Interviewer: A tryptophan on a strand of the target stands out at this site, among nonpolar side chains from nearby loops and helices. The target is a SET domain-containing protein from Nevskia, and the design is a helical minibinder of 84 residues.

The target sequence is: MFLIPTYVAASGIHGLGVYTPVAIAAGTVVWELNPAIDWELSPDELEAMPEPFRSRIRAYSYLNVDGVYMLCGDNGKFMNHAATPNCFEDDIRTIAAVDIPANSELTCDYRAFEHAPWVHGLASG

The starting design, our first reference, is: SEEEARAALLRLAYGQVGEFSIQFYSDLVREYKENPDPSLSPEEREAGFQFFKSLFREASPEYLEIWRDVGLPDIADRFQALIQ

In silico complex, binder last:
């Protein structure tokens, strides 16, 4: 769940991205896992869905270390990967790594939380 | 006050969740109705739709309570109407 104001807009990285309308100080917790909002989906539950539900829910989800799909309850799905991201993961939180100016795109390293095999093809910073 | 600032933060955070959830559900339902998978029978389409709705209905009592508690009853009412 984002703990700061966010909006979704066209990205210079890929497709859509998450932006903040306000300046964010380094060390600010910008997002936190919330079990009341973020859903756990088994592979069997996901495979039981017809299209387009299955593909759309998979696209909004990440695969955790336990092989469970985590469905983000907010704009978190639009957050793009960067080799030198301005946010980092610390346990269940996403934290501003640097001061982030207003109207900047928020970025992270997907290798910190995505366990699907495709993540190994991403560049690291 | 700090208490007022925290209350405003929670309304912002859960408001963003609520608007995303309403849009996500509405967009999926619209796409399902407008672009049905031609390999599915009408019965399979209905069963899949009811399974998808049941997933959101089973999770939604906690969301509805949170939205009402943080002062977002309009979001709670809109979401509840969508999952009925």
């Amino acid at each position: 769940m984002f703990l700061i104001p966010t909006y979704v807009a066209a990205s210079g990285i890929h497709g859509l991205g998450v932006y903040t309308p306000v300046a964010i100080a380094a060390g600010t917790v910008v997002w936190e896992l919330n079990p009341a909002i973020d859903w756990e989906l088994s592979p069997d539950e996901l495979e039981a869905m017809p299209e387009p539900f299955r593909s759309r829910i998979r696209a909004y989800s990440y695969l955790n270390v336990d092989g469970v799909y985590m469905l983000c309850g907010d704009n978190g799905k639009f957050m793009n990967h960067a080799a030198t991201p301005n946010c980092f993961e610390d346990d269940i939180r996403t934290i501003a790594a640097v001061d982030i100016p207003a109207n900047s795109e928020l970025t992270c390293d997907y290798r910190a939380f995505e366990h699907a095999p495709w993540v190994h093809g991403l560049a690291s910073g | 006050s700090e208490e007022e600032a925290r209350a405003a933060l929670l309304r912002l955070a859960y408001g963003q969740v609520g608007e995303f959830s309403i849009q996500f559900y509405s967009d999926l339902v619209r796409e399902y109705k407008e672009n049905p998978d031609p390999s599915l029978s009408p019965e399979e389409r209905e069963a899949g739709f009811q399974f998808f709705k049941s997933l959101f209905r089973e999770a939604s009592p906690e969301y509805l309570e949170i939205w009402r508690d943080v002062g977002l009853p309009d979001i709670a009412d809109r979401f509840q109407a969508l999952i009925q």

What kind of evidence do we have?

Designer: Every structure and outcome here is a model's prediction, with no experimental test behind it.

Interviewer: The first mutant pairs Tyr14Met in the binder's first helix with Tyr63Ile in its third. What happens?

Designer: Predicted affinity is about the same, so the reference stays. Both new side chains still touch the target's Ile37. The tyrosines' hydrogen bonds to target Asn34 and Trp39 and to the Ile37 backbone disappear, apparently at little net cost.

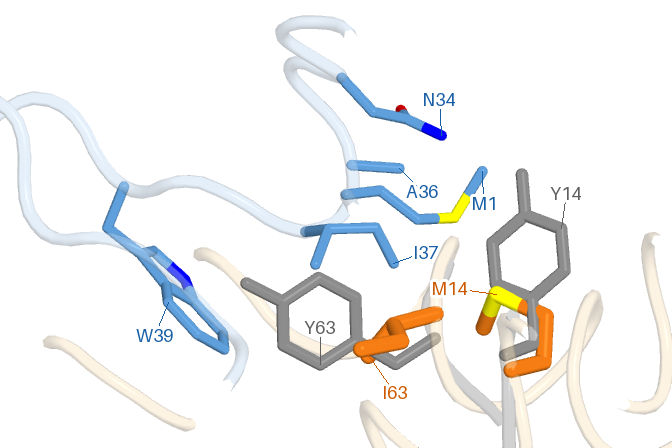
Tyr14Met and Tyr63Ile, with old side chains in gray, new ones in orange, and target Met1, Asn34, Ala36, Ile37 and Trp39 in blue. Each close-up shows one of several predicted models, with close polar atoms joined by dashes; the description keeps to bonds found in a majority of the models.

Interviewer: What about Gly48Pro with Phe52Val, in the second helix?

Designer: This mutant is expected to bind about as well. Proline rests against target Pro50, which glycine only grazes, and valine keeps the contact with target Phe53.

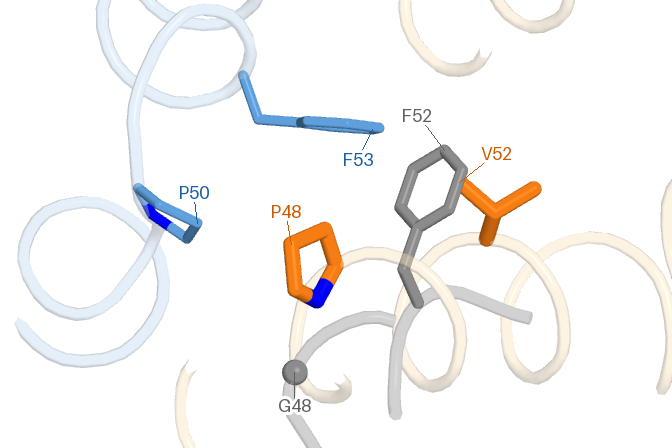
Gly48Pro and Phe52Val beside target Pro50 and Phe53, with the old binder laid onto the new pose.

Interviewer: And Leu12Val with Glu31Trp, in the first helix?

Designer: Predicted affinity decreases. In the reference, Leu12 lies against target Ile4 and Pro5, while Glu31 forms a salt bridge with target Arg56. Shortening one and removing the other's charge could both hurt, but the mutant cannot be placed reliably.

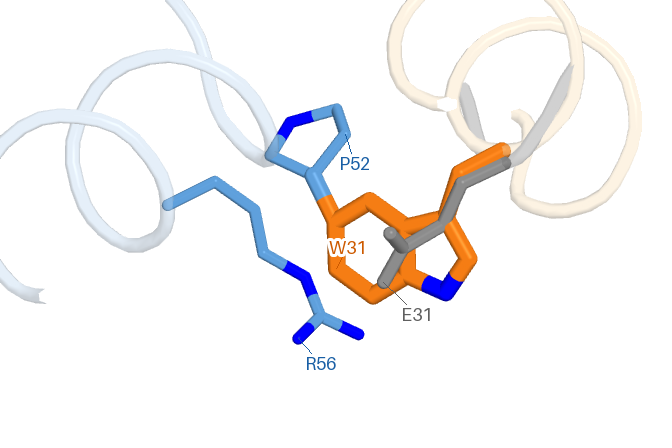
Glu31Trp with target Pro52 and Arg56.

Interviewer: How does Leu28Phe, in the same helix, fare alone?

Designer: It is expected to be a far weaker binder. Leucine fits against target Phe53 and Arg56, and a rigid ring may be too bulky there, though no dependable complex is available to show it.

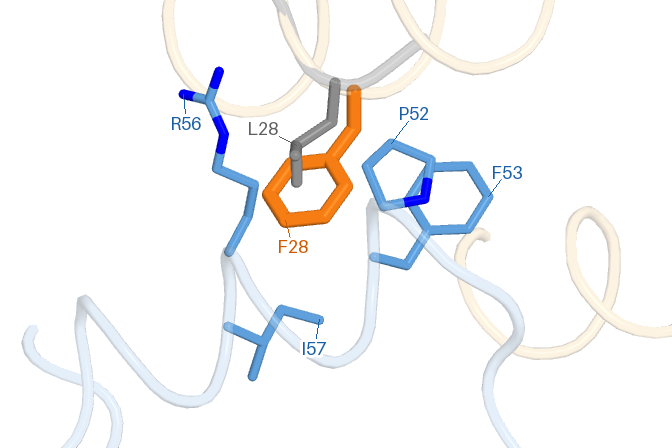
Leu28Phe laid onto the earlier design's pose, with target Pro52, Phe53, Arg56 and Ile57.

Interviewer: What does Gly48Asn do?

Designer: It is less likely to bind, by the model. The glycine sits at the fringe of target Pro50 and Phe53, and the mutant's placement is uncertain. Since proline is tolerated alongside Phe52Val, size alone is a poor explanation; a polar amide may suit this nonpolar patch badly.

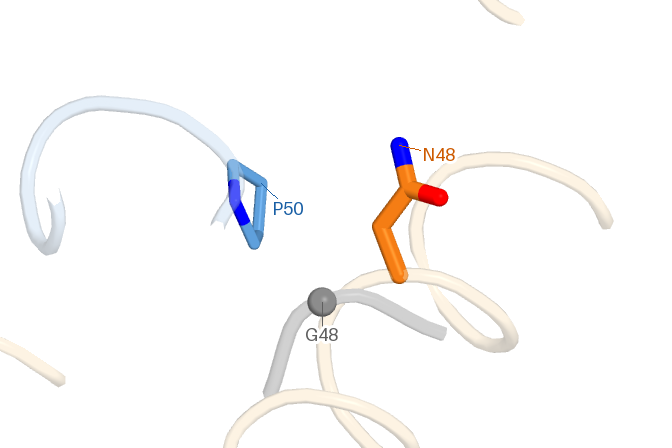
Gly48Asn near target Pro50.

Interviewer: What about Leu9Ala and Val17Ile, both in the first helix?

Designer: The mutant is predicted to bind much more weakly, with no trustworthy pose. In the reference, Leu9 touches target Leu3, and Val17 nestles against target Met1 and Ile37. Lost packing at 9 or crowding at 17 could be responsible.

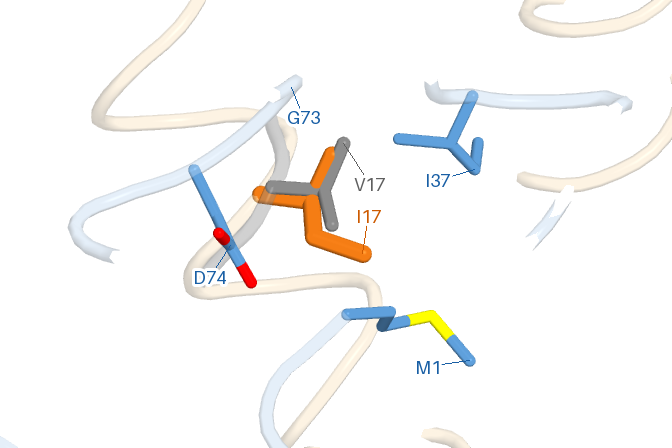
Val17Ile laid onto the earlier design's pose, with target Met1, Ile37, Gly73 and Asp74.

Interviewer: And Ala13Leu with Phe20Ser, along that helix?

Designer: Predicted affinity increases greatly, and this becomes the reference. Alanine reaches only target Met1, whereas leucine also covers Leu3 and Ile4. Phenylalanine lies against target Gly73 and Asp74, whereas serine hydrogen-bonds to the Asp74 backbone, Asn75 and Lys77. Each swap seems to match its surroundings, one greasy and one polar, but their contributions cannot be separated.

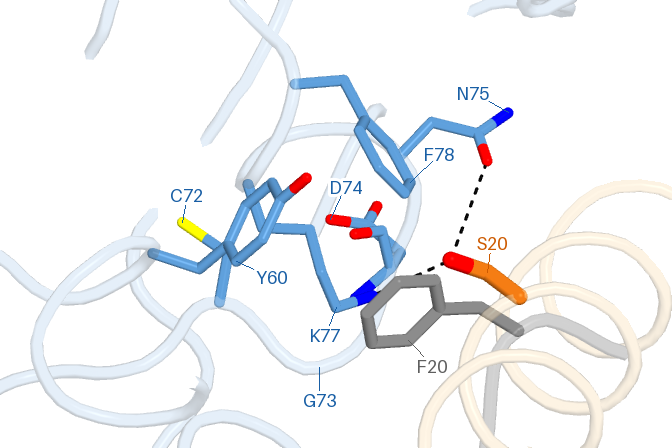
Phe20Ser among target Tyr60, Gly73, Asp74, Asn75 and Lys77.

Interviewer: What follows from Leu55Ala, in the second helix?

Designer: It is expected to be a stronger binder and is carried forward. Leucine touches target Glu45 and Met49 and makes a backbone hydrogen bond to Trp39; alanine just brushes Met49. Removing bulk may let the helices settle, since binder Phe24 and Phe52 now reach target Ile57, and Phe24 also meets target Leu71.

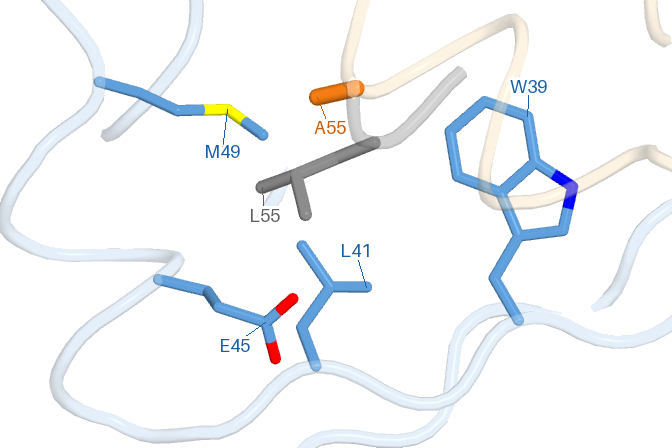
Leu55Ala with target Trp39, Leu41, Glu45 and Met49.

Interviewer: How about Val29Ile in the first helix, with Phe49Leu and Phe56Val in the second?

Designer: This mutant is predicted to bind more tightly, so all three swaps join the reference. Ile29 and Leu49 only skim target Phe53, while Val56 keeps phenylalanine's contact with target Trp39. Binder Tyr25 and Ala55 now meet that tryptophan too, perhaps because it has more room, though no single swap can take the credit.

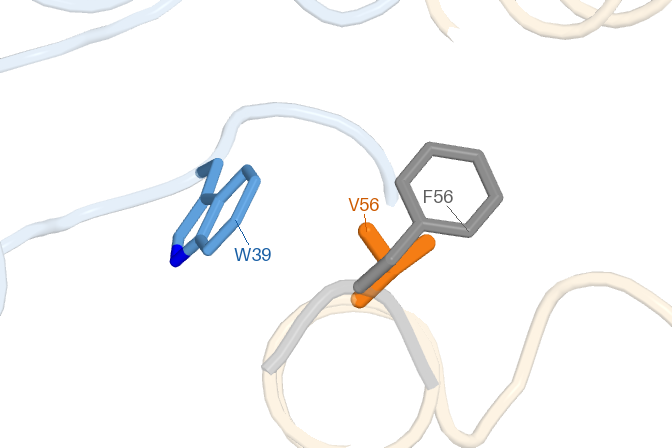
Phe56Val beside target Trp39.

Interviewer: What of Leu12Lys and Leu28Tyr, plus Glu62Ile in the third helix?

Designer: Predicted affinity decreases sharply. Lys12 still touches target Pro5, Tyr28 still meets target Phe53 and Arg56, and Ile62 gains packing against target Ala36, so the contacts do not explain it. Both mutants with a ring at 28 fare badly, which makes that swap a suspect.

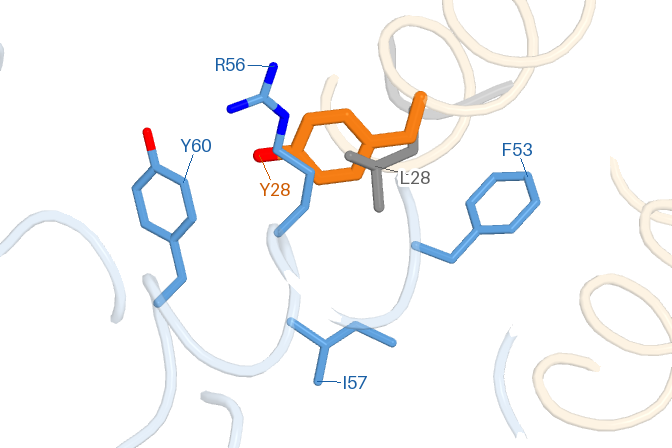
Leu28Tyr with target Phe53, Arg56, Ile57 and Tyr60.

Interviewer: And Leu13Tyr, Ile29Phe and Tyr63Leu together?

Designer: Binding is about as likely, by the model, and the reference stands. Tyr13 keeps target Met1 and Leu3 but loses Ile4, and Leu63 gives up the hydrogen bond to the target's Ile37 backbone. Phe29 sits more fully against target Phe53, which may compensate.

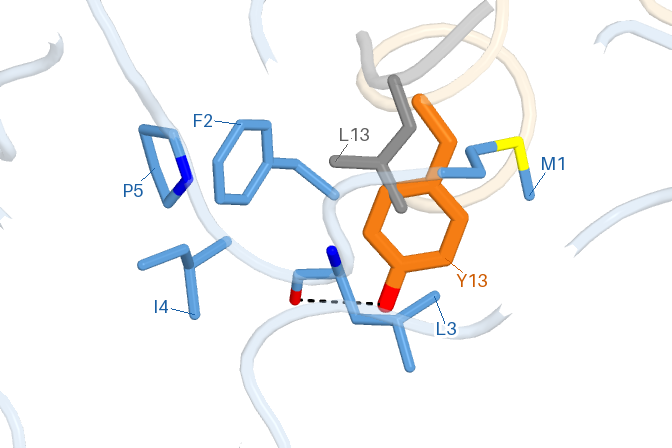
Leu13Tyr beside the target stretch from Met1 to Pro5.

Interviewer: What does Ala5Glu do, near the start of the first helix?

Designer: Predicted affinity hardly moves. Neither side chain makes lasting contact with the target, so the added charge has no evident partner there.

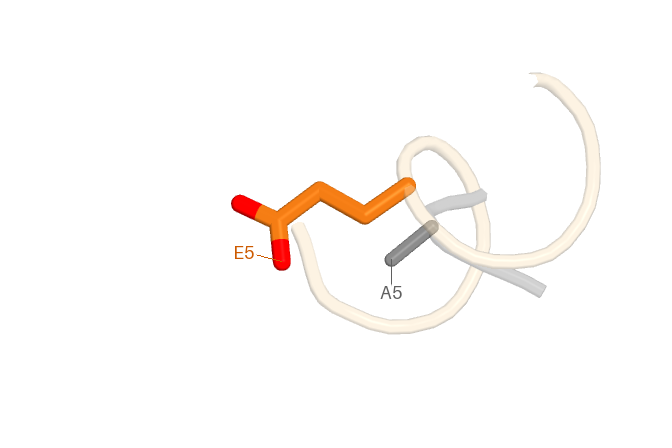
Ala5Glu, with no target residue close enough to draw.

Interviewer: And Tyr14Phe alone?

Designer: It is expected to be a comparable binder. The ring still lies against target Met1 and Ile37, so the hydroxyl's bond to target Asn34 appears dispensable.

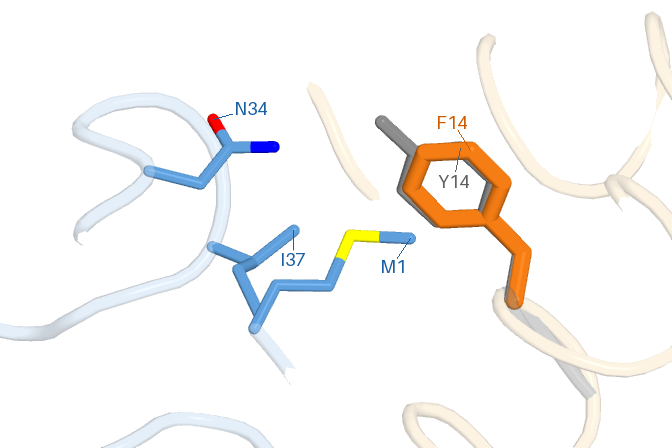
Tyr14Phe with target Met1, Asn34 and Ile37.

Interviewer: How do Phe51Leu and Ala59Lys fare in the second helix?

Designer: Predicted affinity stays level. Leucine loosens the contact with target Ala48 and Met49. Lysine keeps alanine's contact with target Trp39 and adds Leu41, a hydrogen bond to the Glu40 backbone and a salt bridge with Glu45. Gains and losses may cancel, and neither swap is kept.

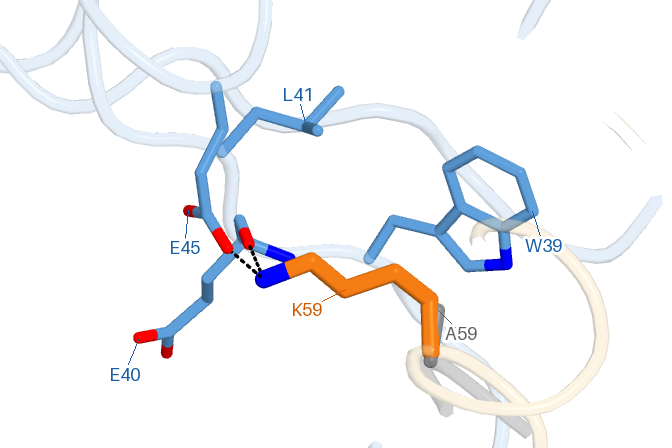
Ala59Lys with target Trp39, Glu40, Leu41 and Glu45.

Interviewer: What if Ala59Lys comes with Val56Leu and Tyr63Leu?

Designer: That mutant is predicted to bind about as tightly as the reference. Positions 56 and 59 still touch target Trp39, and Leu63 meets target Ile37 without tyrosine's hydrogen bond. Lysine forms no salt bridge here, suggesting that the pairing is not dependable.

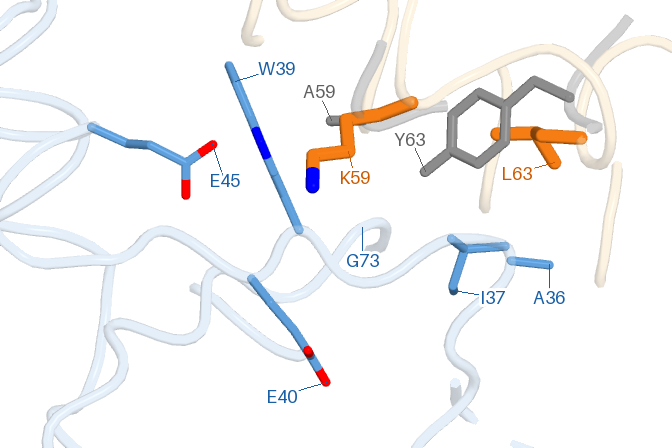
Tyr63Leu and Ala59Lys with target Ala36, Ile37, Trp39, Glu40 and Glu45.

Interviewer: And Gln16Asn in the first helix, with Ala81Glu in the fourth?

Designer: Expected binding is essentially unchanged. The shorter amide keeps a hydrogen bond to the target's Thr6 backbone but loses the Thr6 side chain and Pro5. Position 81 makes no lasting target contact either way.

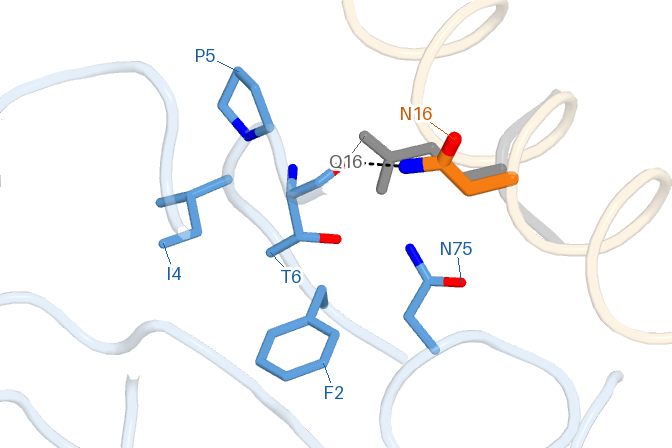
Gln16Asn with target Ile4, Pro5, Thr6 and Asn75.

Interviewer: Which design comes out best overall?

Designer: The one carrying Ala13Leu, Phe20Ser, Val29Ile, Phe49Leu, Leu55Ala and Phe56Val. It is expected to be a far stronger binder than the start, and its interface is modelled with confidence.

Its sequence is: SEEEARAALLRLLYGQVGESSIQFYSDLIREYKENPDPSLSPEEREAGLQFFKSAVREASPEYLEIWRDVGLPDIADRFQALIQ

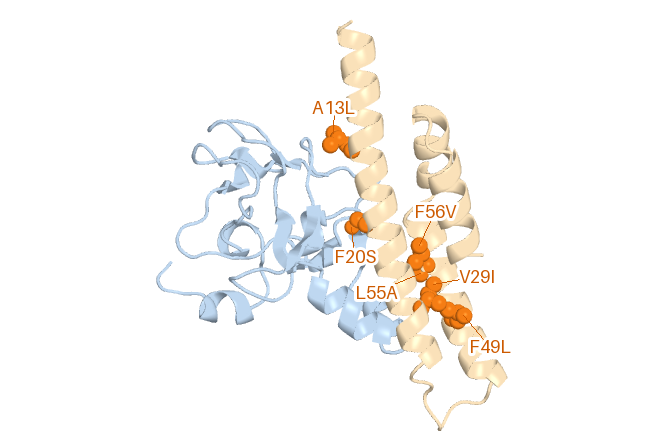
The whole final complex, with the target pale blue, the binder pale orange and side chains that differ from the start as orange spheres.

Interviewer: So what does this target want from a binder?

Designer: The predictions favor a first helix that follows the target's changing chemistry. Nonpolar side chains at binder positions 12, 13, 14 and 17 cover the target's N-terminal stretch and Ile37, while a small hydrogen-bonding serine at 20 faces target Asp74, Asn75 and Lys77. Farther along, binder Phe24 meets target Tyr60 and Leu71, Leu28 fits against target Phe53, and Glu31 pairs with target Arg56.

Around target Trp39, they favor compact nonpolar residues, especially alanine at binder position 55, with valine or leucine at 56. The tyrosine hydrogen bonds at 14 and 63 seem optional. They argue against an aromatic ring at 28 or asparagine at 48, and against the pairs Leu9Ala with Val17Ile and Leu12Val with Glu31Trp.